Antibody side chains against a phage-related protein

The target is a phage-related protein. Its site is mostly helical, bordered by a strand and loops.

Target sequence: MQKFQTRFLEEADKFISELDSKAAKKIFYNIDLAEQTNDPKLFKKLQNDIWEFRTVFAGLQFRLLAFWDKSDNTDTLVFATHGFIKKVDKVPKNEIDRAVRIKEQYFENKLKK

The binder is an antibody Fv, starting as: VH: QVQLQESGPGLVKPSETLSLTCTVSGFSVSSYDWHWVRQAPGKGLEWLGVINNEGSTTYNTPFTSRLTISVDTSKNQFSLKLSSVTAADTAVYYCARQYHLAFDHWGQGTLVTVSS VL: EIVLTQSPDFQSVTPKEKVTITCRASQSVYKLLHWYQQKPDQSPKLLIKHIYSLESGIPSRFSGSGSGTDFTLTINSLEAEDAATYYCQQDLGDPVTFGQGTKLEIK

Predicted complex (target, then binder):
């Protein structure tokens, strides 16, 4: 049973478009599974209310950072802010800060209607 | 900005080779995956195959023995050759770009008639 | 091969009505389901990618929904210019496949 719906913001769409198609398909597969299962191996909270979708493919660790928008009474939404290939054990602070800036812009634009 | 234009003969005799070229403007042909899709008169869309940004091809099963897709980076073009054609190969042929795993740009299509 | 079955094959509709077209996949395609519009004598045009992401320049009266194997394209207030054939498409498996099409005509 689907528990949330994921939307892709502009920078997340751009990241996906630049990937090999097999890697992109694995990412979509894992997002679909994360929406149904609440599995922290697939979708995990970081800090500052930023979450990460996790995909391993061809020896690379793909990350899509995201945030929740629970303000919609009919749907629970998650917005993917951007993606990168993780090269160290922890998600870099600058990537989390980037996701926070994109989240803040999203909610600011939403208030302007 | 991005334009795809199919070109090639509109009439091909049975048993001969159908040959089409898609000319790409606005983007490099080496940067995306490129598809051929056809549509017989009055029928639906049929996927033929793809050439990826590394030059690797995948063909729809009925066409694996007859279809060749290739790229010419110097002309910013990719091409289709379909050998041993019959009347069943009469169709409008489209080239398409794959972006975000969807076909976001299509050529205008070219009708190829297979007739003696 | 993943078969996509659309319903209905044909529908005669009145302007301003809400129109719903369905697409059923023979197995889950996850989020790799896209919708195209094809007007007579024209190329297909991408409307919606990944089930519900509206392509740039497409009117907001178009929306997509669904998950897994069952998907829907909705036109919330039909315009005369929406008379066309609509196709769903999946790119999860080889080969890429399209639904058989749904033709909308204006009464």

All structures and binding changes here are a computational model's predictions, not laboratory observations. Numbering runs sequentially along each chain. Binder residues are marked heavy or light, and unmarked residues are the target's. Each step is built on and compared with the reference, the best design so far.

Problem: Light His50 rests against Phe28, while light Tyr52 touches Arg7 and hydrogen-bonds to the Thr6 backbone. What happens with lysine in place of light His50 and glutamate in place of light Tyr52?

Solution: The variant is far less likely to bind, by the model, and cannot be placed reliably. Trading rings for charged side chains may spoil the fit, but neither swap is isolated.

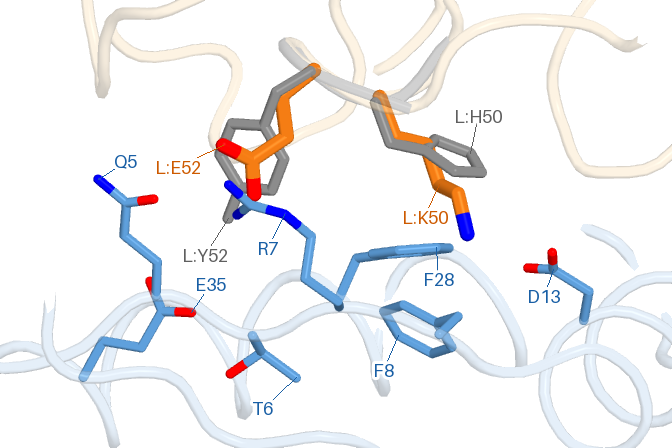
Light Lys50 and Glu52 are overlaid on the earlier pose near Thr6, Arg7 and Phe28, with old side chains gray, new ones orange and target residues blue. In every panel, a dashed line is a polar contact in that particular model; the description keeps to bonds found in a majority of the models.

Problem: Light Tyr30 lies against Tyr29 and Asp32. What about phenylalanine in place of light Tyr30, with histidine in place of light Tyr52 beside Thr6?

Solution: Predicted binding becomes less likely. The pose is uncertain, so contacts offer no explanation.

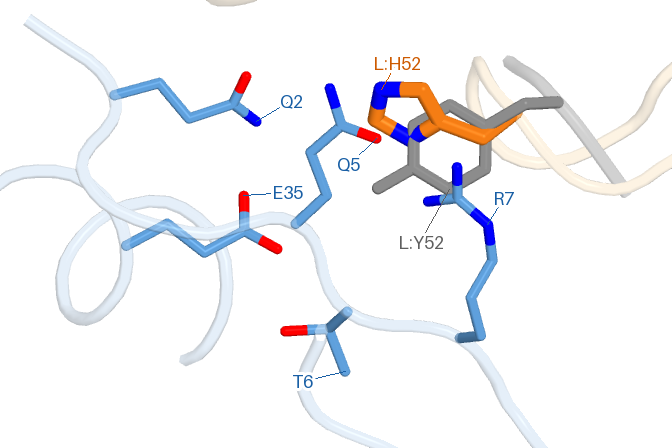
Histidine replaces light Tyr52 near Thr6 and Arg7.

Problem: How does histidine in place of light Tyr30 fare, beside Tyr29 and Asp32?

Solution: The model finds it more likely to bind, and it becomes the reference. Histidine keeps both neighbours and adds a hydrogen bond to Asp32, probably because a ring nitrogen suits that acidic residue. Light Lys31 also gains contact with Ile31.

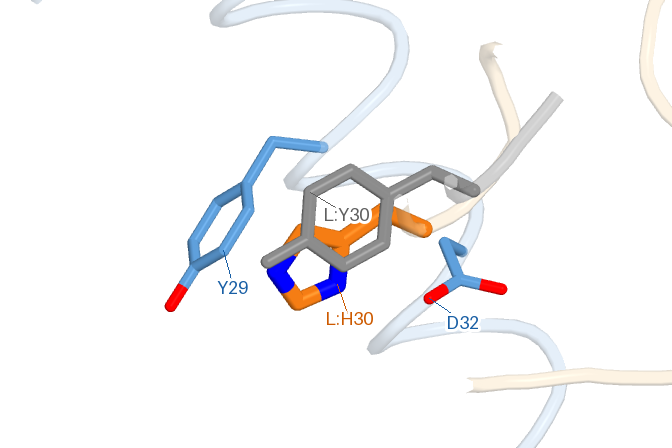
Histidine replaces light Tyr30 beside Tyr29 and Asp32.

Problem: What follows from glutamine in place of light His30, the partner of Asp32?

Solution: Binding is less likely, by the model. Glutamine touches the same neighbours without the hydrogen bond, suggesting that bond matters. Contacts also shift elsewhere, with light Tyr52 losing its bond to Thr6.

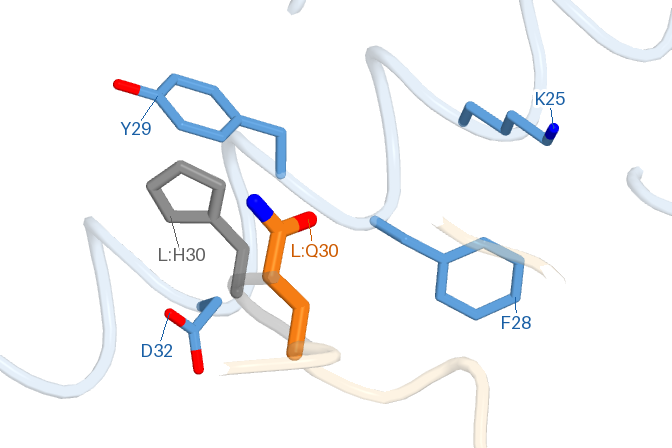
Glutamine replaces light His30 beside Tyr29 and Asp32.

Problem: Heavy Asp33 only grazes Ser21. What does serine in place of heavy Asp33 do?

Solution: The prediction hardly moves, and the reference stays. Serine makes no lasting contact, but there seems little to lose.

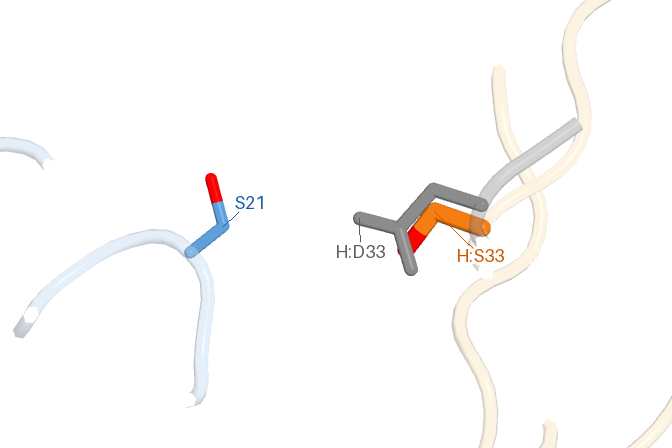
Serine replaces heavy Asp33 near Ser21.

Problem: Heavy Glu54 has no regular target partner, and light Leu92 brushes Lys25. What about lysine in place of heavy Glu54 and phenylalanine in place of light Leu92?

Solution: This design is far more likely to bind, by the model, and both swaps enter the reference. Phenylalanine settles against Tyr29 and lysine just reaches Asp20, although light Asp91 loses its salt bridge to Lys25 and light Tyr52 a hydrogen bond to Glu35. Aromatic packing and better charge matching may both help, but their shares cannot be separated.

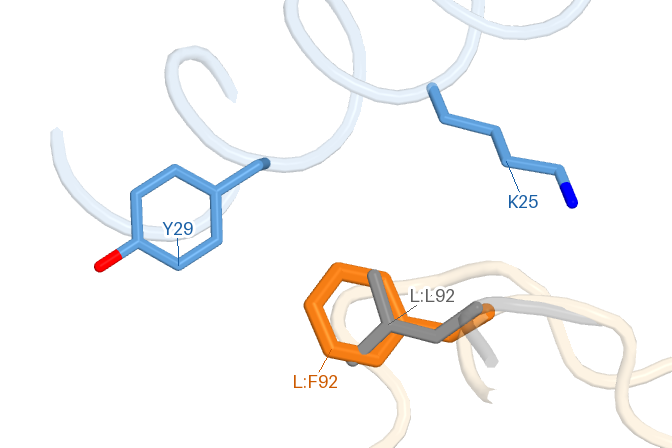
Phenylalanine replaces light Leu92 near Lys25 and Tyr29.

Problem: Light Lys31 runs along Phe28, Ile31 and Asp32 and forms a salt bridge with Glu35. What happens with valine in place of light Lys31?

Solution: The model makes binding far less likely and gives no dependable pose. Short, uncharged valine cannot form the salt bridge, which may be part of the cost.

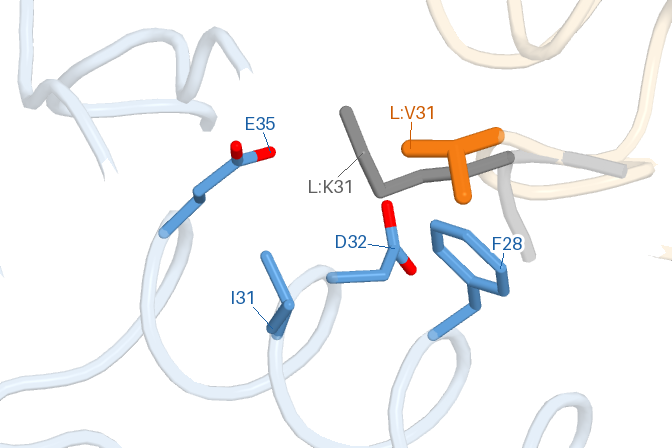
Valine replaces light Lys31 near Phe28, Ile31 and Glu35.

Problem: And with arginine in place of light Lys31, among those same neighbours?

Solution: Predicted binding is again far less likely. Arginine keeps the Glu35 bridge and adds a hydrogen bond to the Thr6 backbone, so contacts do not explain the drop. Positive charge alone appears insufficient.

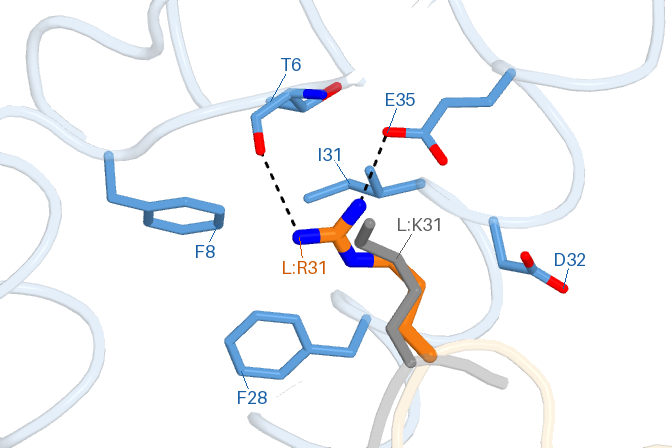
Arginine replaces light Lys31 near Thr6, Phe28 and Glu35.

Problem: Heavy Gln98 hydrogen-bonds to Ser21. What does leucine in place of heavy Gln98 do?

Solution: The variant is about as likely to bind, by the model, and is not kept. Leucine has no persistent contact, suggesting the bond is dispensable.

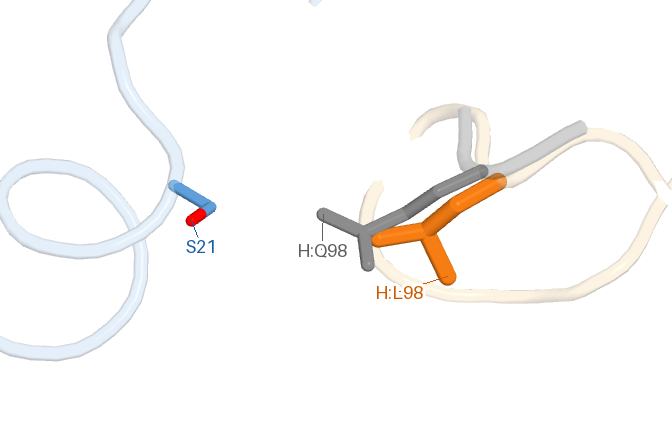
Leucine replaces heavy Gln98 near Ser21.

Problem: Light Leu32 sits against Lys25 and Phe28. What if methionine in place of light Leu32 accompanies leucine in place of heavy Gln98?

Solution: Together they make modelled binding less likely. Methionine touches Lys25 and Tyr29, heavy Leu98 stays unengaged, and heavy Leu101 loses Ser21. Since the heavy swap alone is neutral, methionine may fit poorly, at least in this pairing.

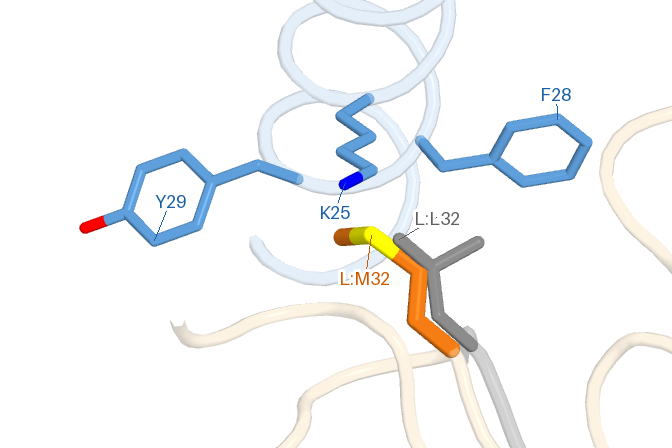
Methionine replaces light Leu32 near Lys25, Phe28 and Tyr29.

Problem: Heavy His100 touches Asp13 and Ser17 and hydrogen-bonds to the Asp13 backbone. How does leucine in place of heavy His100 fare?

Solution: It is more likely to bind, by the model, and joins the reference. Leucine gives up the hydrogen bond, keeps both neighbours and reaches Ile16. That hydrophobic contact plausibly outweighs the lost bond.

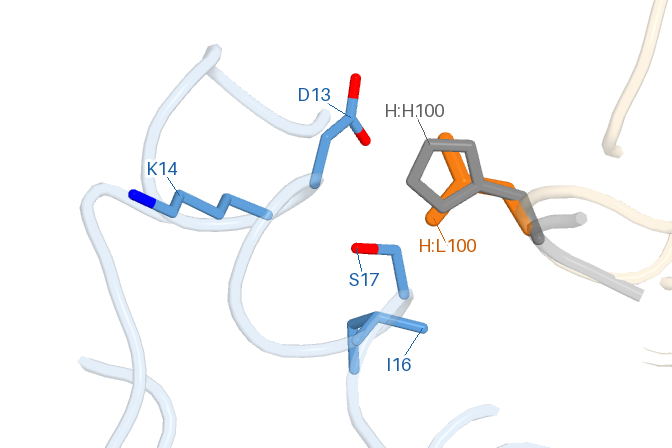
Leucine replaces heavy His100 beside Asp13, Ile16 and Ser17.

Problem: In this reference, heavy Asp33 hydrogen-bonds to Ser21. What about glutamine in place of heavy Asp33?

Solution: The model judges binding less likely. The bond survives and polar contacts appear elsewhere, leaving the result unexplained, though the longer side chain may be awkward here.

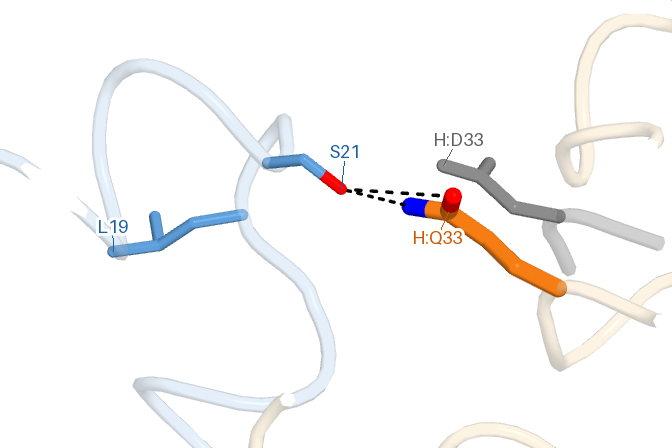
Glutamine replaces heavy Asp33 near Leu19 and Ser21.

Problem: What happens with methionine in place of heavy Asp33, by Ser21, and threonine in place of light Ser28, which skims Asp32?

Solution: The pair is predicted less likely to bind. Methionine touches Ser21 without bonding, and threonine makes no stable contact. Heavy Lys54 loses a salt bridge to Asp20 and heavy Gln98 its bond to Ser21, perhaps through crowding, though neither swap is isolated.

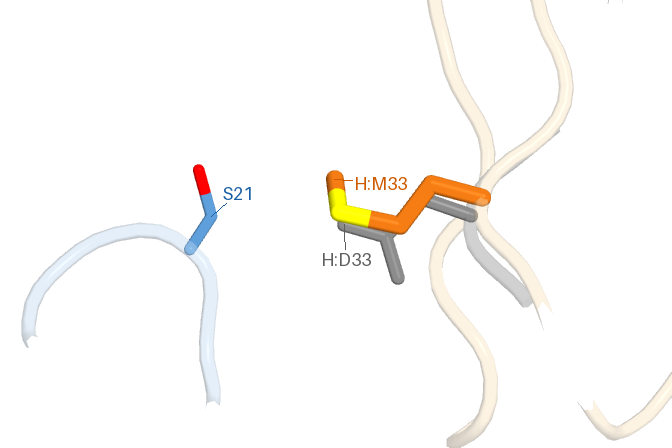
Methionine replaces heavy Asp33 near Ser21.

Problem: Light Tyr52 now lies against Gln5 and Arg7 and bonds to the Thr6 backbone. What does leucine in place of light Tyr52 do?

Solution: The computed chance of binding is much the same, and tyrosine stays. Leucine retains only Arg7, so the other contacts seem optional.

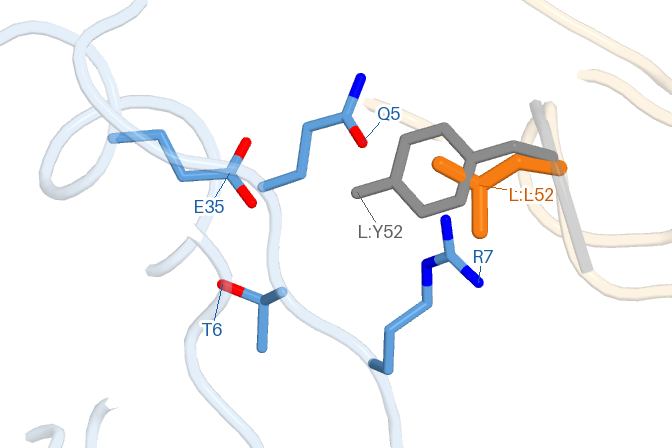
Leucine replaces light Tyr52 near Gln5, Thr6 and Arg7.

Problem: Heavy Lys54 forms a salt bridge with Asp20. What about histidine in place of heavy Lys54?

Solution: The model sees little difference, so lysine remains. Histidine hydrogen-bonds to Asp20, apparently an adequate substitute.

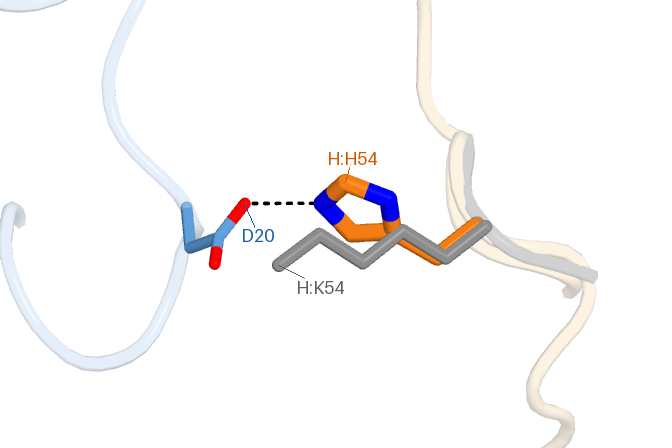
Histidine replaces heavy Lys54 near Asp20.

Problem: Heavy Leu100 touches Asp13, Ile16 and Ser17, while light Lys31 pairs with Glu35. What follows from arginine in place of each?

Solution: Binding becomes far less likely, by the model. Heavy Arg100 bridges to Asp13 but loses Ile16, light Arg31 still pairs with Glu35, and polar contacts shift elsewhere. The light swap is already costly alone, so the heavy swap's effect is unclear.

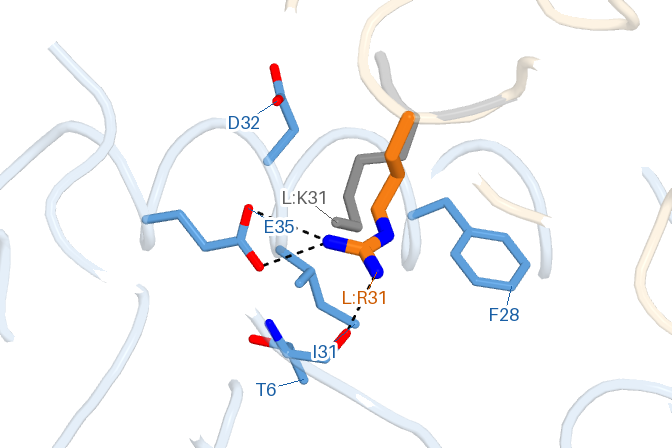
Arginine replaces light Lys31 near Thr6, Phe28 and Glu35.

Problem: What about glycine in place of light Leu32, against Lys25 and Phe28, with valine in place of light Tyr52, along Gln5, Thr6 and Arg7?

Solution: Predicted binding is about equally likely, and the reference stands. Glycine makes no sustained contact, valine keeps only Arg7, and light Lys31 loses its packing against Ile31 and Glu35. Neither larger side chain appears essential.

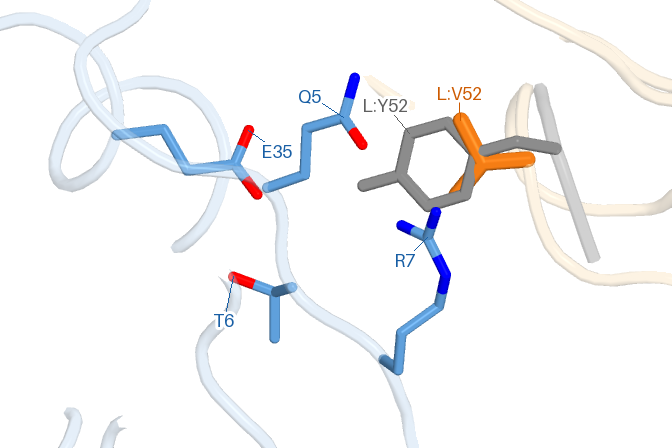
Valine replaces light Tyr52 near Gln5, Thr6 and Arg7.

The best design carries light His30, light Phe92, heavy Lys54 and heavy Leu100. By the model, it is far more likely to bind than the start, with a confidently predicted interface.

Final sequence: VH: QVQLQESGPGLVKPSETLSLTCTVSGFSVSSYDWHWVRQAPGKGLEWLGVINNKGSTTYNTPFTSRLTISVDTSKNQFSLKLSSVTAADTAVYYCARQYLLAFDHWGQGTLVTVSS VL: EIVLTQSPDFQSVTPKEKVTITCRASQSVHKLLHWYQQKPDQSPKLLIKHIYSLESGIPSRFSGSGSGTDFTLTINSLEAEDAATYYCQQDFGDPVTFGQGTKLEIK

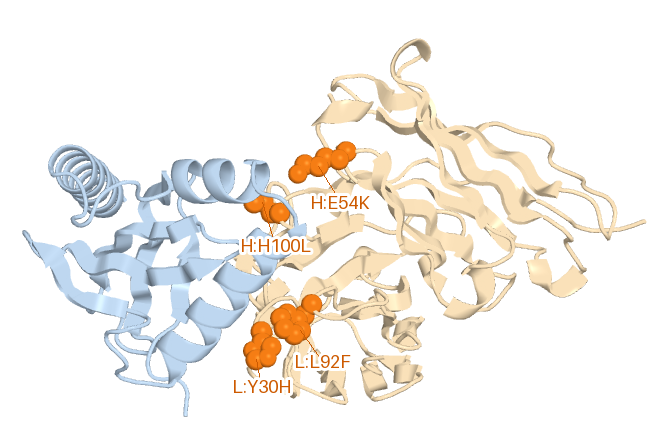
The final complex shows the target pale blue, the binder pale orange and side chains differing from the start as orange spheres.

The predictions favor covering the target's helical face with hydrophobic side chains: heavy Leu100 at Ile16, heavy Leu101 at Ala24 and Phe28, and light Phe92 at Tyr29. They also favor partners for its acidic residues: light His30 for Asp32, light Lys31 for Glu35, and lysine or histidine at heavy 54 for Asp20. The gains at light 92 and heavy 54 are seen only together.

Heavy 98 tolerates leucine, and light 52 tolerates smaller hydrophobic residues. The predictions weigh against longer side chains at heavy 33, probably methionine at light 32, and most strongly the charged pair at light 50 and 52 and either valine or arginine in place of light Lys31.